User: The target is a putative PIN-family toxin component of a toxin-antitoxin system from the Terrabacteria group.

Target sequence: MRVVPDTNVLVSAIVFRGPPGQLVELAAEGYLVLVLSPPPIDELREVLRRKFGFSDAAAYHAETLLRRISVVVEPQREVAIIREDPEDNRVLEAALAGDADIIVSGDRHLLGLGKFGAVPVMSPRELLDKIVPDT

Starting minibinder: DAQLEFVLRMMRAFQKRFPYFEKNSELGKRFYRLFEEIKASGEVSDEEFKEASDLMEQLWQEYEKSQ

Structure prediction before any mutation:
Amino acid sequence: MRVVPDTNVLVSAIVFRGPPGQLVELAAEGYLVLVLSPPPIDELREVLRRKFGFSDAAAYHAETLLRRISVVVEPQREVAIIREDPEDNRVLEAALAGDADIIVSGDRHLLGLGKFGAVPVMSPRELLDKIVPDT
Amino acid sequence: DAQLEFVLRMMRAFQKRFPYFEKNSELGKRFYRLFEEIKASGEVSDEEFKEASDLMEQLWQEYEKSQ
């Protein structure tokens, strides 16, 4: 299962323990494949440094770990479906380039799409509940 | 704080994925020792973070070769 996260999912996974963190742990365990592209990765390092006090080295190593458990793709086609927030289109471009099965985001514009082509958009909690249902 | 928790969560996830290499290889033994040292100290230095990242990279490559 190939999953594209947005930047906020990645930041939350590193900084907090909630559903984003559990999804990244499942990727590290081999139960899903994260698909990344350079724009969200570059933004991740900057947010970790500026907003959460990571040193340059710590932010670099956090990025390196995420890259190791992920497939990094280079989008070849532009997407301009979301006008309100052009950065959301970068997530869609990664999904296209990486043959994503799912887009995971908490962003209202992305969630509001419902799906991108055949690719559903869901929250981290929604995806986690589908993968690891508690009884 | 966040750095420590993230490193420990990632290392634990790798232990679940690669249990055979952890116990039976020099790479796995180094990884296990590092994990226990970080957990015991309650902090992670930049050098330890780098070593954890490097060991995870090597474990991933070893696993792919064994498949």

All structures and binding outcomes here are computed rather than measured.

What is the verdict on S53V in the binder?

Reply: Highly beneficial, the predictions say. In the binder's fourth helix, Ser53 rests against target Leu65, whereas Val53 meets target His61 and Thr64. A compact nonpolar side chain probably fits this helical face better than a hydroxyl does. The mutation is carried forward.

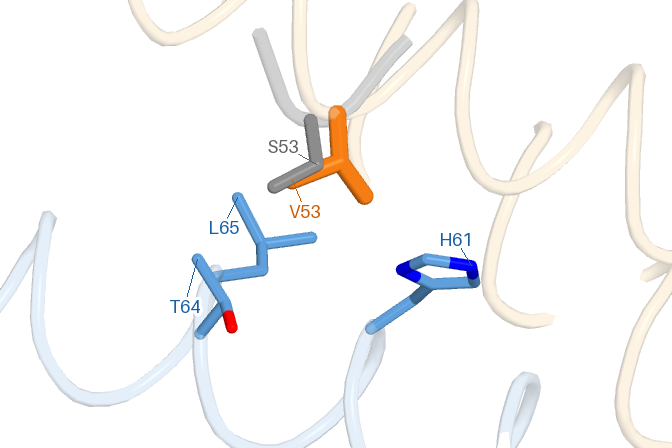
S53V beside target His61, Thr64 and Leu65, with the old side chain gray, the new one orange and target residues blue. The close-ups each come from a single predicted structure, whose polar contacts are dashed; the discussion ignores those that don't recur across predictions.

User: If you tried Q3E, what would you anticipate for binding?

Reply: A predicted decline. In the binder's first helix, Gln3 lies against target Phe54, and Glu3 touches both Phe54 and Ala58. A charge may be unwelcome beside these nonpolar residues, so Gln3 stays.

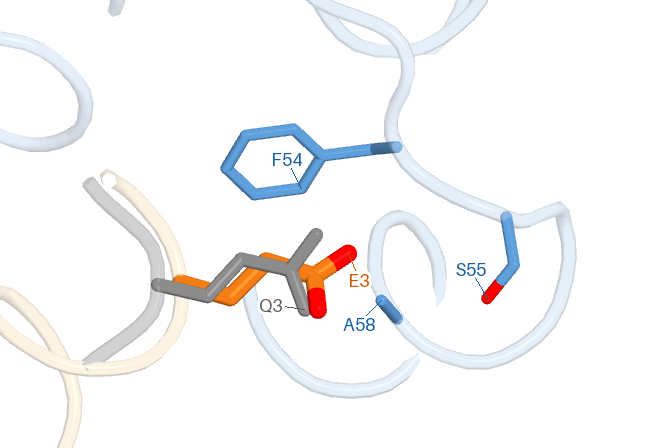
Q3E with target Phe54, Ser55 and Ala58.

User: Does M10F/E64K compromise recognition of the target?

Reply: Yes, modelled recognition suffers, and both are dropped. Binder Met10 contacts target Val24, Glu25 and Leu65, while Phe10 shifts to Ala28, Leu65 and Ile69. Binder Glu64 forms a salt bridge with target Arg68, which the positive Lys64 cannot keep. Either change could be responsible.

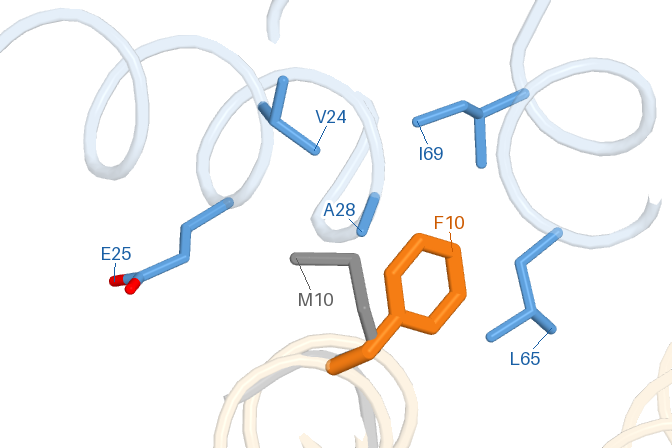
M10F with target Val24, Glu25, Ala28, Leu65 and Ile69.

User: Verdict on D46E/E57D?

Reply: Neutral in the predictions, so neither is adopted. Binder residue 46 still hydrogen-bonds to target Ser55 and touches Ala57, and binder residue 57 keeps its salt bridge with target Arg68. Both swaps preserve the carboxylate, which may explain the tolerance.

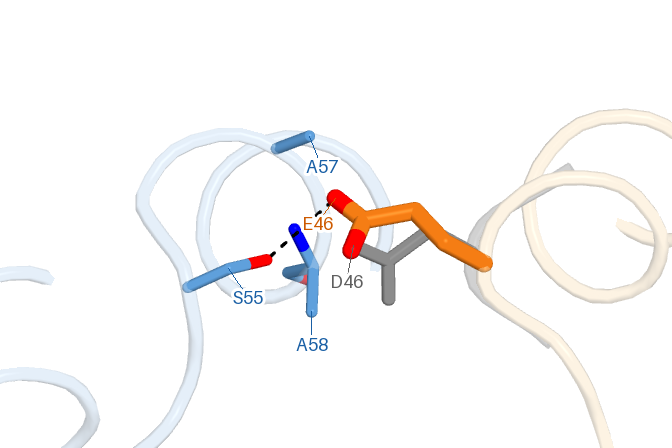
D46E with target Ser55, Ala57 and Ala58.

User: What would you expect from F14L/K50F?

Reply: A large decline in predicted binding. Binder Phe14 only grazes target Ile69, and Leu14 has no lasting target contact. Binder Phe50 leans on target His61 just as Lys50 does. These small differences don't explain the size of the drop, and the pair is discarded.

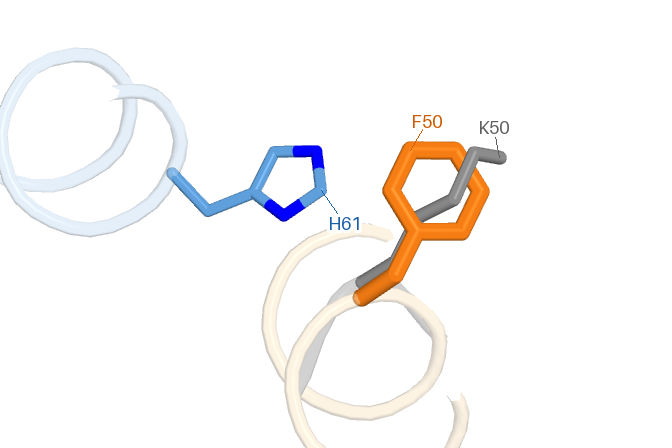
K50F with target His61.

User: Does A13E compromise recognition?

Reply: Yes, severely, according to the predictions. Binder Ala13, in the first helix, nestles against target Ala28 and Glu29. With Glu13, no reliable bound arrangement emerges. The spot probably lacks room for a long, charged side chain, so alanine stays.

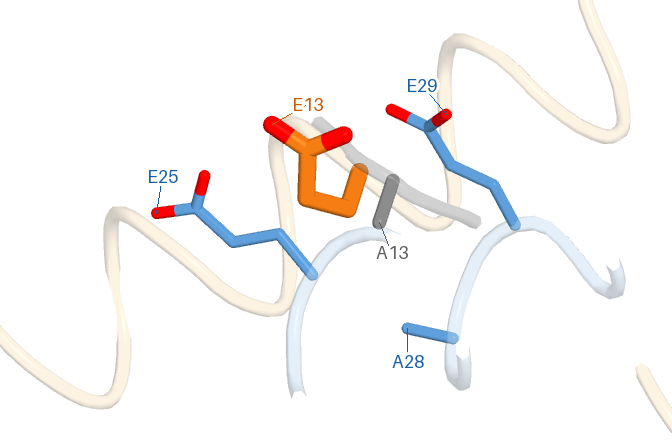
A13E with target Glu25, Ala28 and Glu29.

User: What is the verdict on A2L?

Reply: Neutral for computed binding. Near the binder's N-terminus, Ala2 touches target Val15, and Leu2 also reaches Phe52 and Phe54. Leucine suits that nonpolar patch chemically, but the extra contact brings no clear gain and it isn't kept.

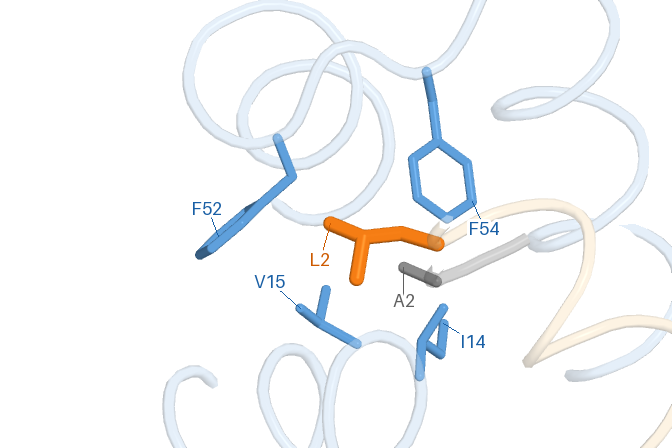
A2L with target Ile14, Val15, Phe52 and Phe54.

User: If you tried D46E alone, what would you anticipate?

Reply: Essentially no predicted change. Binder Glu46 keeps the hydrogen bond to target Ser55 but loses contact with Ala57. Either acid seems adequate, and Asp46 remains.

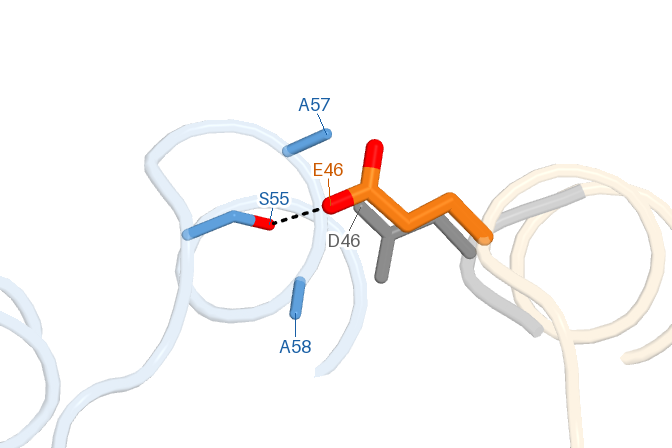
D46E on its own, with target Ser55, Ala57 and Ala58.

User: Does A13R/F14V compromise recognition?

Reply: Yes, modelled recognition falls sharply, and both are rejected. Binder Ala13 starts against target Ala28 and Glu29, with binder Phe14 brushing target Ile69, but the variant has no dependable placement on the target. Since Glu13 also fares badly, bulk at 13 may matter more than the sign of the charge, though Val14 could contribute.

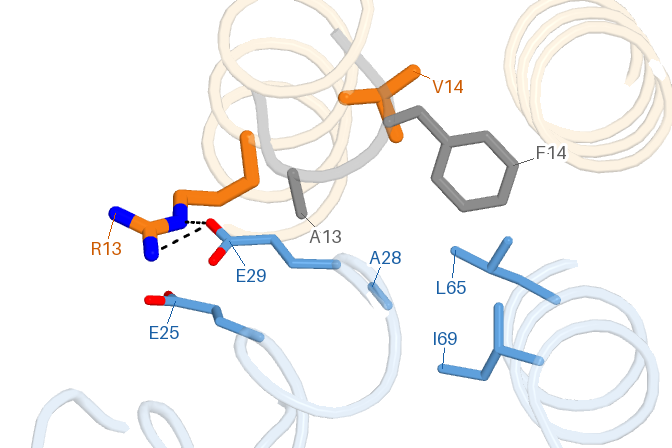
A13R/F14V with target Glu25, Ala28, Glu29, Leu65 and Ile69.

User: Verdict on Q61D?

Reply: Beneficial, by prediction. In the binder's fourth helix, Gln61 hardly reaches target Arg68, whereas Asp61 forms a salt bridge with it. That charge pairing plausibly explains the gain. The best design so far now carries S53V/Q61D.

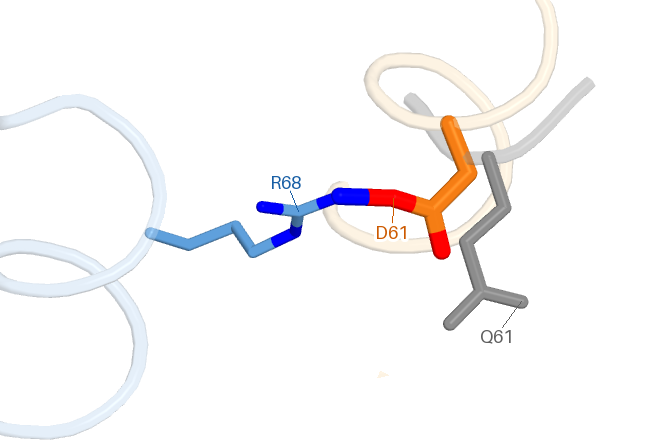
Q61D with target Arg68.

User: What outcome would you expect from E5Q/R9W?

Reply: A decline in modelled binding, so neither stays. Binder Gln5 gives up Glu5's salt bridge with target Arg17. Binder Arg9 hydrogen-bonds to the backbone of target Ala13 and Ile14 and pairs with Glu25. Trp9 spreads over target Ala13, Arg17, Gly21, Val24 and Glu25, hydrogen-bonding to the last. That broad contact apparently cannot make up for the lost polar links, though the mutations' effects can't be separated.

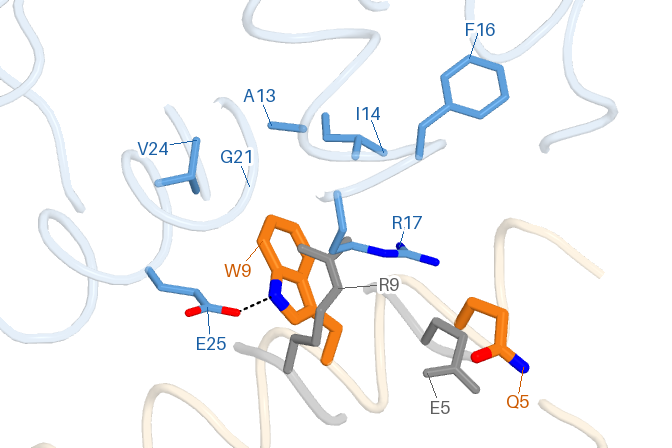
E5Q/R9W with target Ala13, Ile14, Arg17, Gly21, Val24 and Glu25.

User: Does R9L compromise recognition?

Reply: Yes, the predicted loss is large. Binder Leu9 still touches target Glu25 but can form neither the salt bridge nor the backbone hydrogen bonds. The bridge from binder Glu5 to target Arg17 disappears too. Binder Arg9 appears to be a polar anchor, and it is retained.

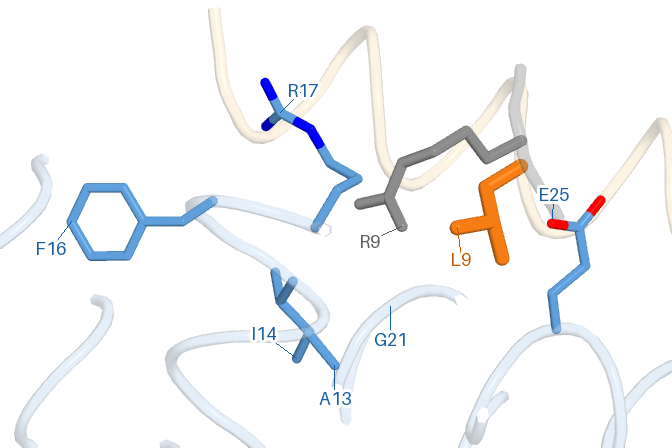
R9L with target Ala13, Ile14, Arg17, Gly21 and Glu25.

User: What is the verdict on R17Q/F49W?

Reply: Strongly detrimental in the predictions. Binder Arg17 hydrogen-bonds to the backbone of target Ala28 and touches Glu29 and Gly30, while Gln17 keeps only Glu29. Binder Trp49 covers target Ala58, His61 and Ala62, as Phe49 does. The missing hydrogen bond or the larger ring could be the cause, and neither mutation is kept.

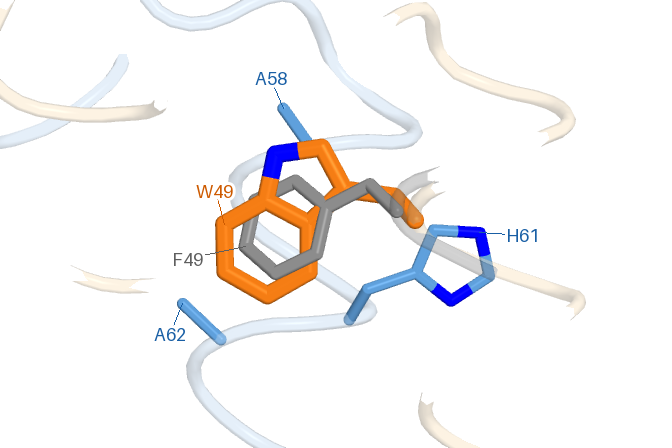
F49W with target Ala58, His61 and Ala62.

User: If you tried V53Y/W60V, what would you anticipate?

Reply: A predicted decline, so both are set aside. Binder Tyr53 keeps valine's contacts with target His61 and Leu65 but trades Thr64 for Ala62. Binder Trp60 spans target Ala28, Arg68 and Ile69, whereas Val60 reaches only Arg68. Tyrosine may be too bulky, or valine at 60 too short.

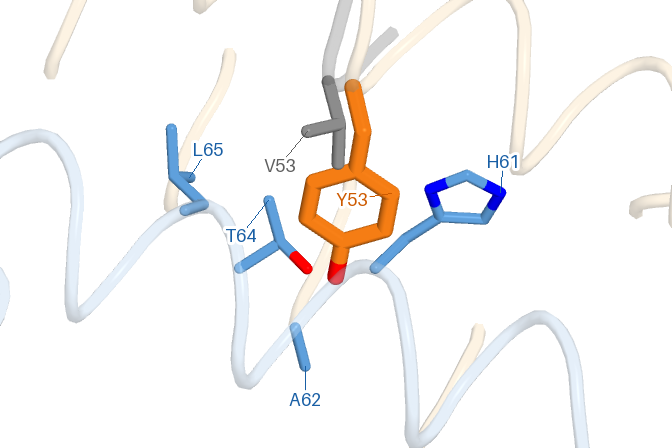
V53Y with target His61, Ala62, Thr64 and Leu65.

User: Does F49N compromise recognition?

Reply: Yes, computed binding is much poorer. In the binder's fourth helix, Asn49 retains target His61 but lets go of Ala58 and Ala62. A small polar group probably cannot cover the flat, alanine-lined surface that suits a phenyl ring. Phe49 stays.

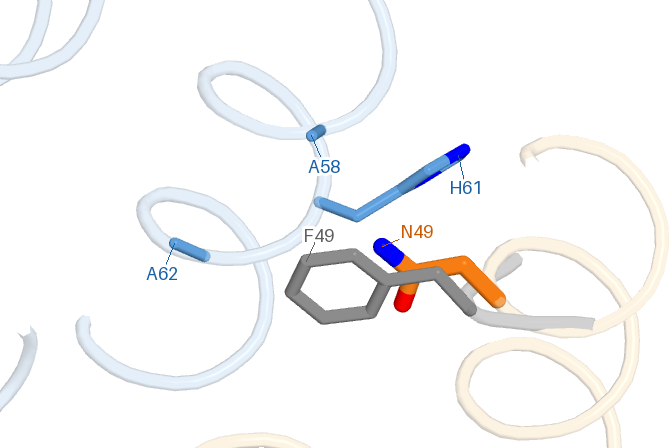
F49N with target Ala58, His61 and Ala62.

User: Verdict on E57I/W60L?

Reply: Beneficial, the predictions say. Binder Ile57 lies against target Arg68, as Glu57 does, and binder Leu60 keeps Arg68 while giving up Trp60's contacts with target Ala28 and Ile69. Elsewhere, binder Gln3 and Arg9 gain hydrogen bonds to the backbone of target Ser55 and Gly21, respectively. The aliphatic pair may suit Arg68's hydrocarbon stem, though neither can be credited alone. Both join the best design so far.

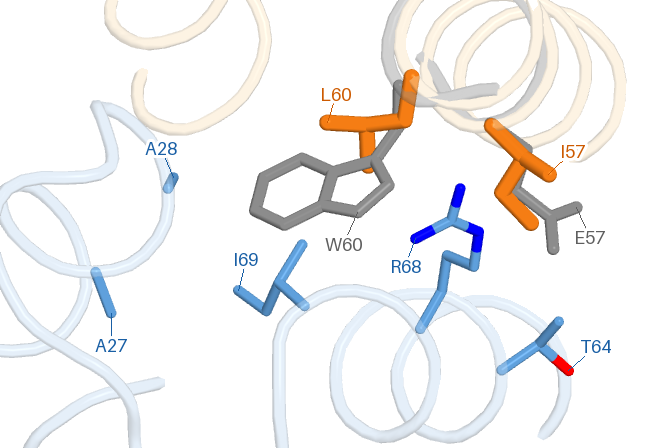
E57I/W60L with target Ala28, Arg68 and Ile69.

User: What would you expect from L60E?

Reply: A decline in predicted binding. Binder Glu60 replaces leucine's packing against target Arg68 with a salt bridge. Binder Asp61 and Glu64 already pair with that arginine, so another acid may offer less than nonpolar contact does. Leu60 is kept.

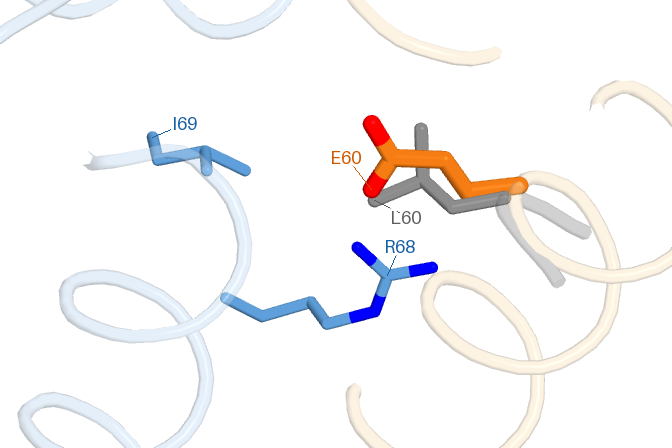
L60E with target Arg68 and Ile69.

User: Does R17F compromise recognition?

Reply: Yes, modelled recognition weakens. Binder Phe17 still touches target Glu29 but, like Gln17, lacks the hydrogen bond to the backbone of target Ala28. A long, positive hydrogen-bond donor seems to suit this helix end better, so arginine stays.

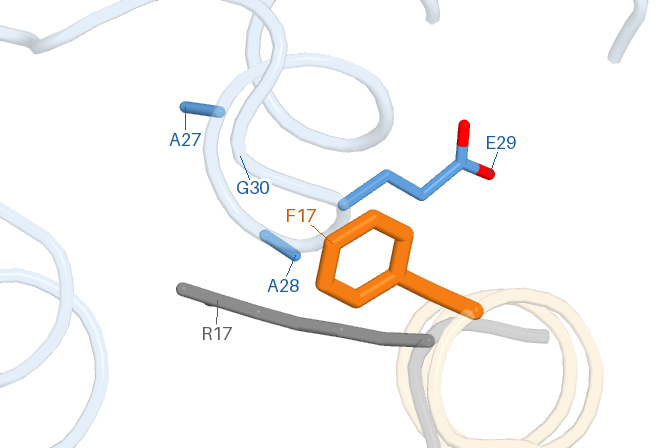
R17F with target Ala28, Glu29 and Gly30.

User: Which design is best overall?

Reply: The one carrying S53V/E57I/W60L/Q61D, all in the fourth helix. It is predicted to bind far better than the starting design, and its interface is modelled with confidence.

Final sequence: DAQLEFVLRMMRAFQKRFPYFEKNSELGKRFYRLFEEIKASGEVSDEEFKEAVDLMIQLLDEYEKSQ

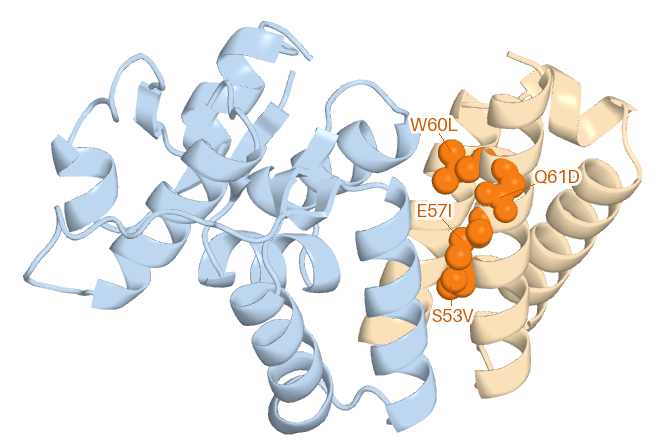
The whole final complex, with the target pale blue, the binder pale orange and the side chains that differ from the start as orange spheres.

User: What does this target want from a binder?

Reply: On the binder's first helix, the predictions favor Arg9 to engage target Glu25 and the nearby backbone, and Arg17 to reach the backbone of target Ala28. Between them, they favor a small alanine at 13. Binder Phe6, Met10 and Phe14 supply nonpolar packing, although none is varied alone.

On the fourth helix, they favor Phe49 over target Ala58, His61 and Ala62, and a compact Val53 by target His61 and Leu65. Around target Arg68, they favor mixed chemistry, with binder Ile57 and Leu60 for packing and binder Asp61 and Glu64 for salt bridges. Either acid serves at binder position 46, beside target Ser55.

They disfavor long, charged side chains at binder position 13, replacing Arg9 or Arg17, a small polar residue at 49, and glutamate at 3 or 60. More contact alone is no guarantee of better predicted binding, as binder Leu2 and Glu3 illustrate.